User: The target is a barnase inhibitor from Cytophagia, possibly one domain of the full protein. What site does this 86-residue minibinder face?

Target: MANIILLSSEQGLTNFKNYKLAQIDGNKSQTLSDFYNEIEKALNLPDFEPDMELLDGLLNDLSWIRQANIAIYITHFDAFLAREKEKKMVELLSLLDATAEDWKWLDEDDDIPKKNIKILIQHSERATVILEKEEIAFITM

Starting binder: GPGGIPMTRDRQKRIRHFIRHLKRAAFETRGRAQRFAITRLHYILGFLRYIERRSRGDDRQAVLRLLARLSEVIAEVEPHAERQAQ

Folding the sequences together gives this model.
Amino acid sequence: MANIILLSSEQGLTNFKNYKLAQIDGNKSQTLSDFYNEIEKALNLPDFEPDMELLDGLLNDLSWIRQANIAIYITHFDAFLAREKEKKMVELLSLLDATAEDWKWLDEDDDIPKKNIKILIQHSERATVILEKEEIAFITM
Amino acid sequence: GPGGIPMTRDRQKRIRHFIRHLKRAAFETRGRAQRFAITRLHYILGFLRYIERRSRGDDRQAVLRLLARLSEVIAEVEPHAERQAQ
């Protein structure tokens, strides 16, 4: 299954009942700075200084989260990073996709608790266009 | 929280695994995927420097060892990628 899932309706969330849902409201995340504040709250990021480097490191750690299954759910996508250049949106989506993918390749013989990460996006034409243009794999539910 | 990001044995193992994974990706891919793998190696550098500033004693020594390893990896992959680009 792809790491990024466009949800045509909130009924699709029933497929993620066993997931810790970290909701990111696009209306509150119109800049990258605002997004950092929202993801910090949604995932309870420890000692987070807002930047991409620390975000990547923390998303590849997740040791403070008890749940194995984590869904990052972005709503109101038309407003999400709408005040940033598209390159920043692509960079962030690429990071989230790569993080979710990296957890799939953790060796089972390691003692490290495995995480399953999904990126759920409230369906929008803007999201579809960007993901297709940048060739970032996704499915629609 | 105020506990910070301690350099536990599990965190050290996760970071070493992540560095190894990205090194492999940087050598086995080309173009955009390769550049992104190298970018993420630099992100680990920033992550480790953040932890270093907040660490002491054995934790700090563990971070310094990881930084040295990471610097070696970056020094290997960047010239490789540059040669492939031109």

Reply: The site is an acidic stretch of helices and loops, where target Asp56, Asp61 and Asp102 lie among nonpolar residues such as Leu54, Leu95 and Trp103. The binder meets it with two helices. All structures and binding effects described here are computed, not measured. Each mutant is compared with the baseline, meaning the best design so far.

User: What does I5T+R11H do?

Reply: It is a predicted loss. In binder helix 1, Arg11 forms a salt bridge with target Asp61 and a hydrogen bond to Ser63, whereas His11 merely rests against Asp61. Losing charge and reach probably matters, though the loop edit I5T also removes faint contacts with target Leu54 and Leu58.

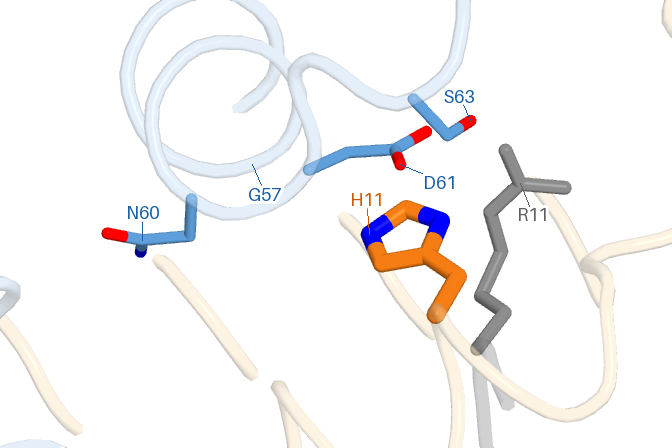
R11H is shown with the old side chain in gray, the new one in orange, and target residues, including Asp61 and Ser63, in blue. These views use one predicted model apiece and draw its polar contacts as dashes; the text counts only contacts that most of the models share.

User: And Y43R?

Reply: The calculation strongly disfavors it. Tyr43, in binder helix 2, lies against target Met52, Glu53, Asp56 and Leu95 and hydrogen-bonds to Glu91. With arginine, the binder cannot be placed reliably, suggesting that this patch needs a broad ring despite the nearby acids.

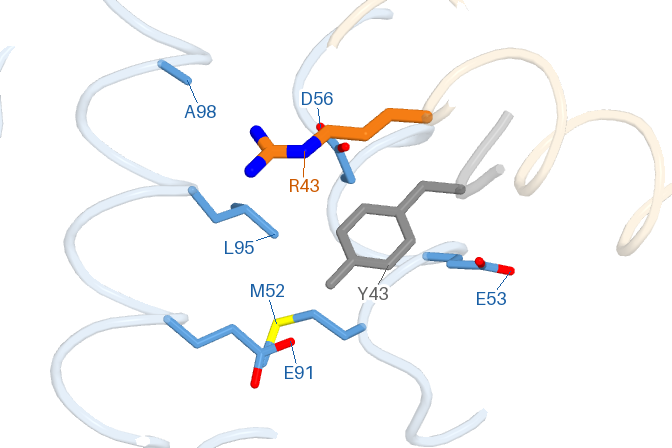
Y43R is shown with target Met52, Glu53, Asp56, Glu91 and Leu95.

User: How does F47R+R54Y fare?

Reply: It is far less likely to bind, by the model. On binder helix 2, Phe47 covers target Leu54 and Gly57, while Arg54 pairs with target Glu49. The mutant yields no trustworthy complex. Putting charge on a nonpolar patch or removing the salt bridge could each be responsible.

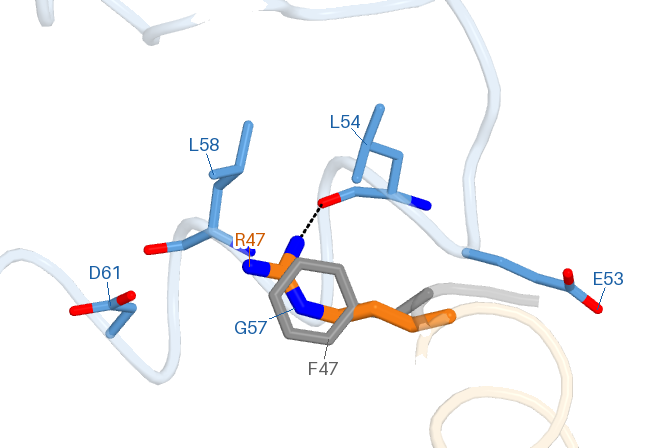
F47R appears beside target Leu54, Gly57 and Leu58.

User: What about R40M+F47P?

Reply: This is a large predicted loss, with no dependable binding arrangement. Arg40 in binder helix 2 bridges target Asp56 and Asp102, which neutral methionine cannot do. Proline removes the Phe47 ring and may also distort that helix, so neither edit can be blamed alone.

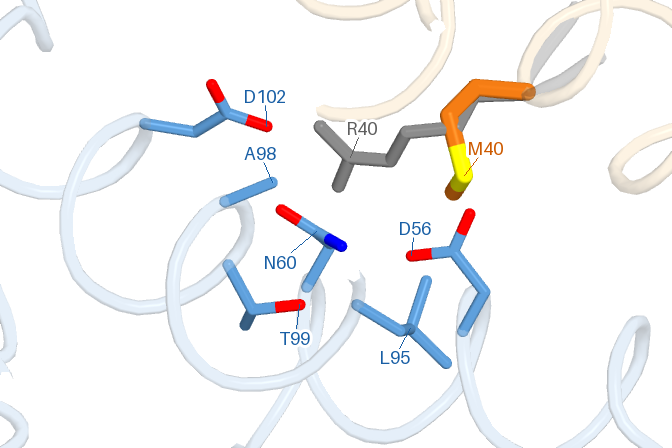
R40M is overlaid on the baseline pose near target Asp56 and Asp102.

User: What happens with K13R?

Reply: The prediction is essentially unchanged. In binder helix 1, Lys13 forms a salt bridge with target Asp111, while Arg13 leans on target Ile112 instead. The trade appears even, and lysine stays.

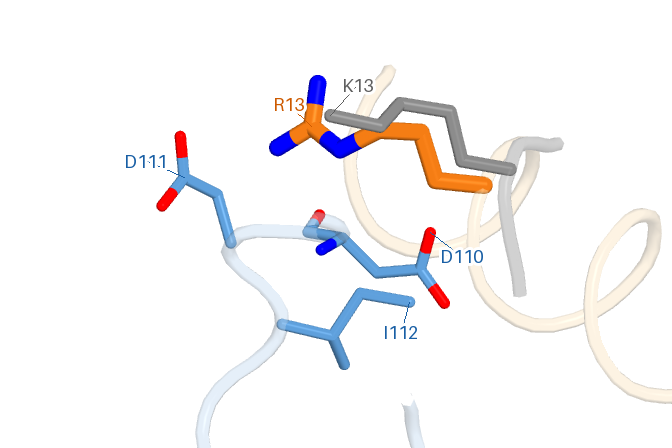
K13R is drawn with target Asp110, Asp111 and Ile112.

User: And G1D+R40W?

Reply: It is heavily disfavored by the calculation, and its placement is uncertain. Binder Gly1 only grazes target Pro46 and Asp47, so the likelier cause is exchanging the salt bridges of binder Arg40 for a bulky neutral ring, although the edits are not separated.

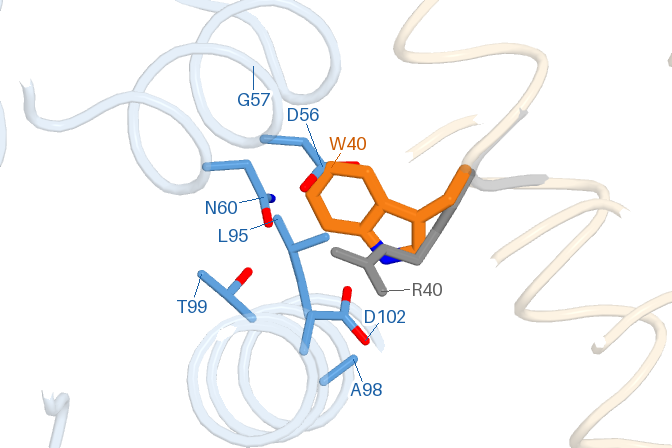
R40W is laid onto the baseline pose among target Asp56, Leu95 and Asp102.

User: What does R9P do?

Reply: It brings a predicted gain and becomes the baseline. Neither side chain at this helix 1 position touches the target steadily. Elsewhere, binder Arg14 swaps a hydrogen bond to the target Asn60 backbone for a salt bridge with Asp61, and binder His21 settles against target Asp102. Proline might stiffen the start of the helix, but direct contacts do not explain the gain.

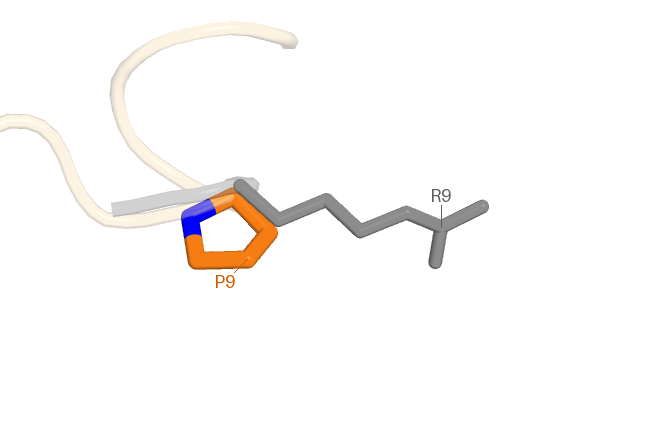
R9P is shown with no target residue near enough to draw.

User: How about H17Q+Y50H?

Reply: This mutant is far more likely to bind, by the model, and both edits carry forward. In binder helix 1, His17 rests on target Leu106 and Ile112, which Gln17 only brushes. In helix 2, His50 keeps the tyrosine's hydrogen bonds to target Asp47 and its contact with Glu49 and Leu54. Binder Lys13 gains a salt bridge to target Asp109, while binder Arg14 leaves target Asp61 for the Asn60 backbone and Leu106. These shifts do not clearly explain so large a gain, and neither edit can be credited alone.

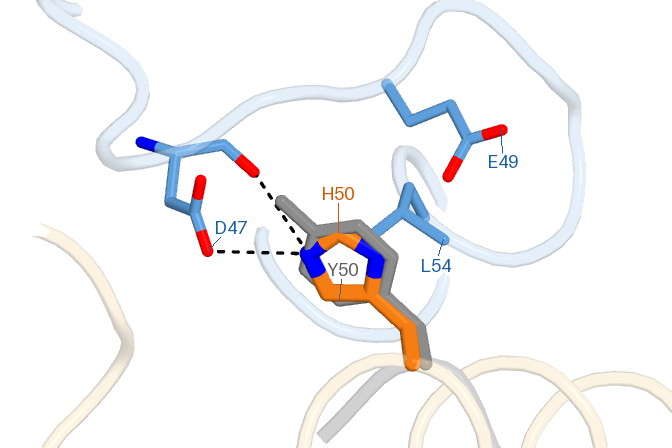
Y50H appears with target Asp47, Glu49 and Leu54.

User: What about R40I?

Reply: The result is a large predicted loss. Isoleucine cannot reproduce the salt bridges from binder Arg40 to target Asp56 and Asp102, and no reliable complex emerges. This single edit isolates position 40 and suggests that nonpolar bulk cannot replace its charge.

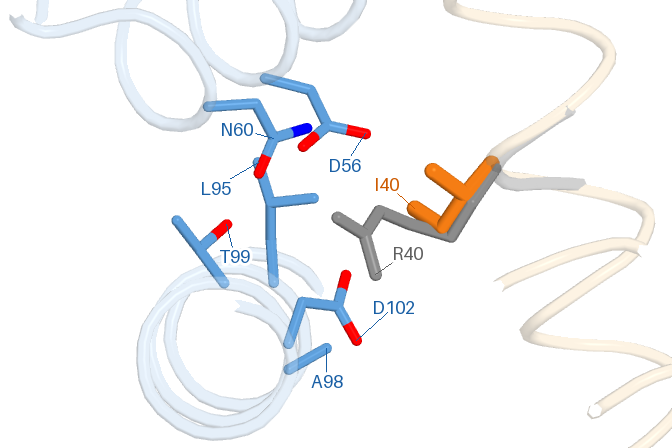
R40I is superimposed on the baseline pose beside target Asp56 and Asp102.

User: And L22Y?

Reply: The calculation disfavors it. Leu22 in binder helix 1 hardly reaches target Asp102, whereas Tyr22 presses against it and donates a hydrogen bond. However, binder His21 loses its own hold on Asp102, and binder Ile5 slips off target Asp47. The new bond seems to displace existing contacts.

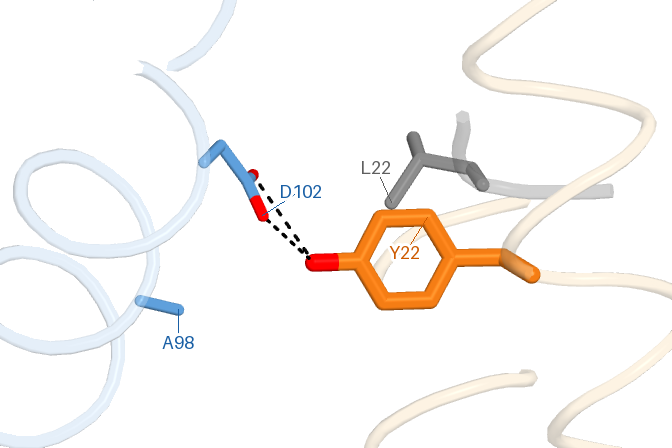
L22Y is shown near target Ala98 and Asp102.

User: How does K13Y fare?

Reply: It comes out about level in the model, so the baseline stands. Binder Lys13 pairs with target Asp109 and Asp111, while Tyr13 hydrogen-bonds to Asp110, and both touch Ile112. This target loop apparently accepts several kinds of partner.

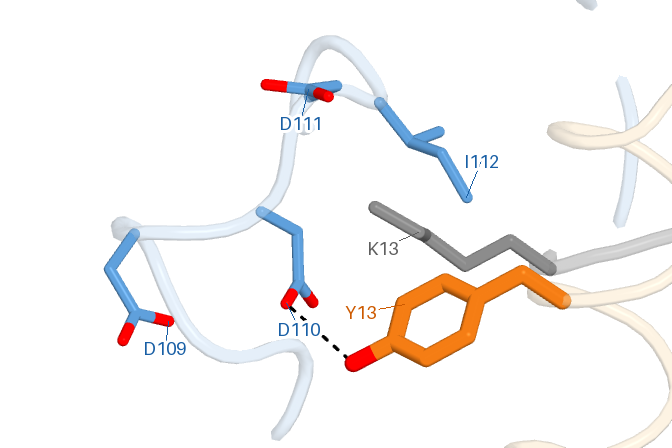
K13Y is drawn alongside target Asp109, Asp110, Asp111 and Ile112.

User: What happens with A25K+I44Q?

Reply: The calculation favors it, making it the new baseline. Ala25 in binder helix 1 has no lasting target contact, but Lys25 reaches target Asp102 to form a salt bridge. In helix 2, Gln44 skims target Asp56 and Gly57, where Ile44 has no steady contact, and binder Phe36 gains contact with target Leu95. The added charge pair is a plausible cause, though the edits are only seen together.

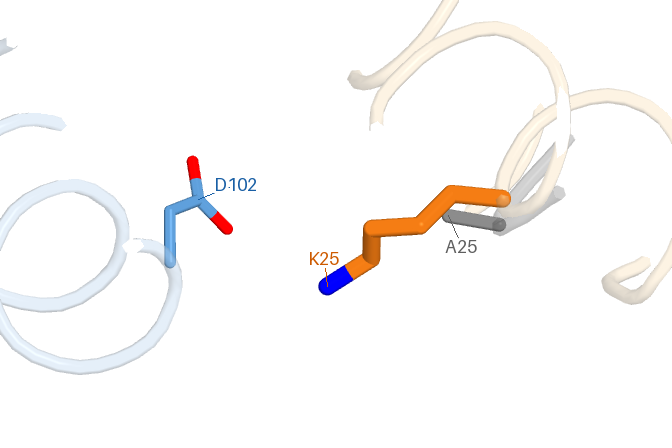
A25K appears with target Asp102.

User: And G3R+H42Y?

Reply: There is no clear predicted change, and neither edit is kept. Gly3 in the binder's loop grazes target Asp47, while Arg3 finds no steady partner. In helix 2, His42 and Tyr42 both scarcely reach target Glu53. Binder Lys13 loses its salt bridge to target Asp111 at no evident net cost.

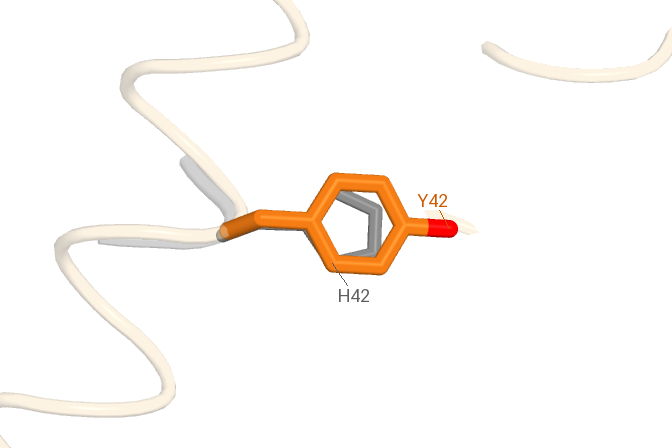
H42Y is shown without target residues, as none is close enough to draw.

User: What does Q17Y do?

Reply: The mutant is about as likely to bind, by the model, so glutamine stays. Binder Gln17 and Tyr17 both lie against target Leu106, and tyrosine adds a hydrogen bond to the target Trp105 backbone. That bond may only repay the cost of displacing water.

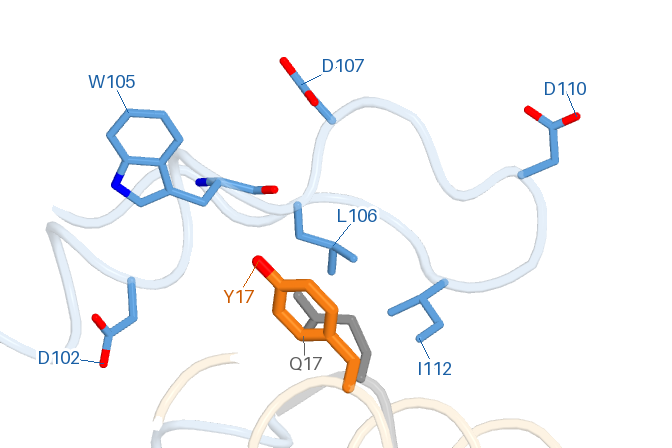
Q17Y is drawn with target Trp105, Leu106 and their neighbors.

User: How about G4S+Y43W?

Reply: The calculation is indifferent, and the baseline holds. Ser4 in the binder's loop brushes target Asp47 just as glycine does. Binder Trp43 keeps the tyrosine's contacts with target Met52, Glu53 and Asp56 and extends to Glu91 and Leu95, while binder Asp10 comes near the like-charged target Asp111. Set beside Y43R, this suggests that either aromatic ring suits the patch.

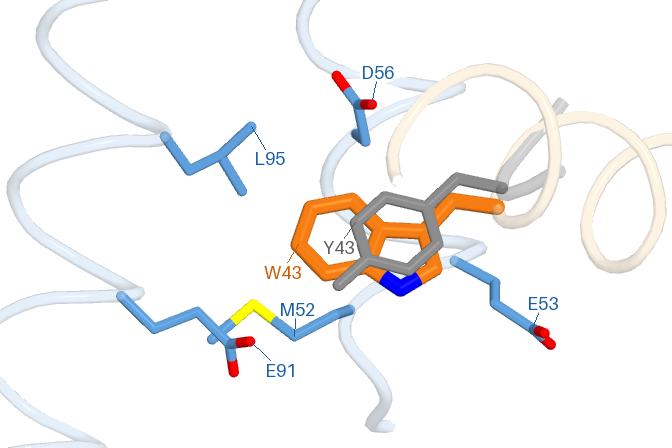
Y43W appears among target Met52, Glu53, Asp56, Glu91 and Leu95.

User: What about R40K?

Reply: Predicted binding stays about the same, and arginine is retained. Binder Lys40 preserves the salt bridges to target Asp56 and Asp102, trading contact with Leu95 for a hydrogen bond to Thr99. Binder Arg14 shifts its backbone bonding from target Asn60 to Ile112 and Pro113, and binder His50 loses a hydrogen bond to target Glu49. Given the mutants carrying methionine, tryptophan or isoleucine here, a long, positively charged side chain appears to be the requirement.

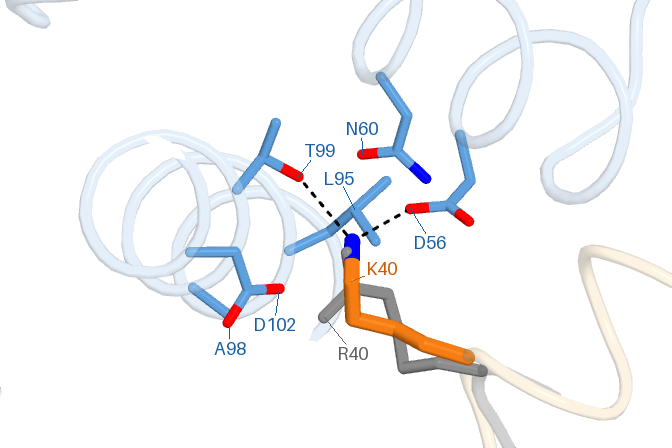
R40K is shown with target Asp56, Thr99 and Asp102.

User: And R14F?

Reply: It is much less likely to bind, by the model. In binder helix 1, Phe14 touches target Asn60, Trp103, Leu106 and Ile112 just as Arg14 does, but cannot hydrogen-bond to the Asn60 backbone. Binder His50 also loses its bond to target Glu49. R40K sheds both bonds without penalty while Arg14 finds other partners, so the likely problem is losing arginine's charged, hydrogen-bonding tip altogether.

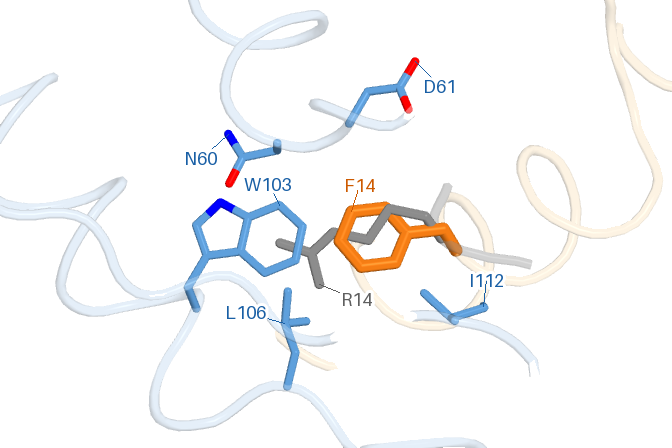
R14F is drawn with target Asn60, Trp103, Leu106 and Ile112.

User: Which design comes out best overall?

Reply: The one carrying R9P+H17Q+A25K+I44Q+Y50H, which the calculation strongly favors over the start.

Final binder: GPGGIPMTPDRQKRIRQFIRHLKRKAFETRGRAQRFAITRLHYQLGFLRHIERRSRGDDRQAVLRLLARLSEVIAEVEPHAERQAQ

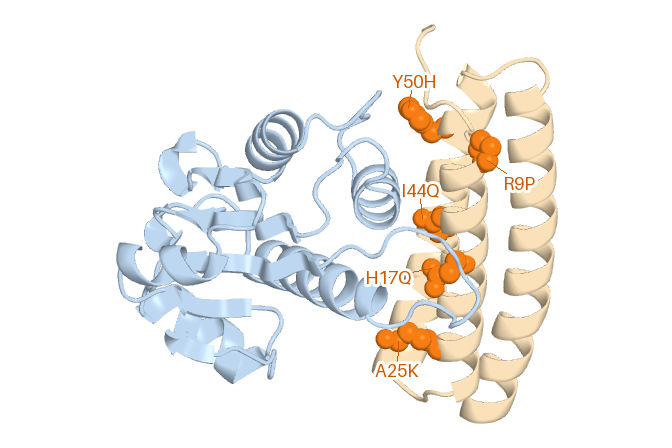
The whole final complex is shown with the target in pale blue, the binder in pale orange, and side chains that differ from the start as orange spheres.

User: What does this target want from a binder?

Reply: The predictions favor well-placed positive charges backed by aromatic packing. Binder position 40 needs arginine or lysine between target Asp56 and Asp102. Position 14 favors arginine, which combines packing with hydrogen bonding, and position 43 suits tyrosine or tryptophan against target Met52 and Glu53.

Paired edits give less direct support for binder Arg11 at target Asp61, binder Phe47 over target Leu54, and binder Arg54 beside the target's acidic loop. The predictions also favor Pro9, Gln17 with His50, and Lys25 with Gln44 in the binder, while position 13 tolerates lysine, arginine or tyrosine.

They disfavor nonpolar replacements at binder positions 14 and 40, arginine at 43 and tyrosine at 22, as well as the mutants that remove Arg11 or Phe47. Even on this acidic surface, an extra positive charge or hydrogen bond is no guarantee of a predicted gain, especially when it displaces a contact already in place.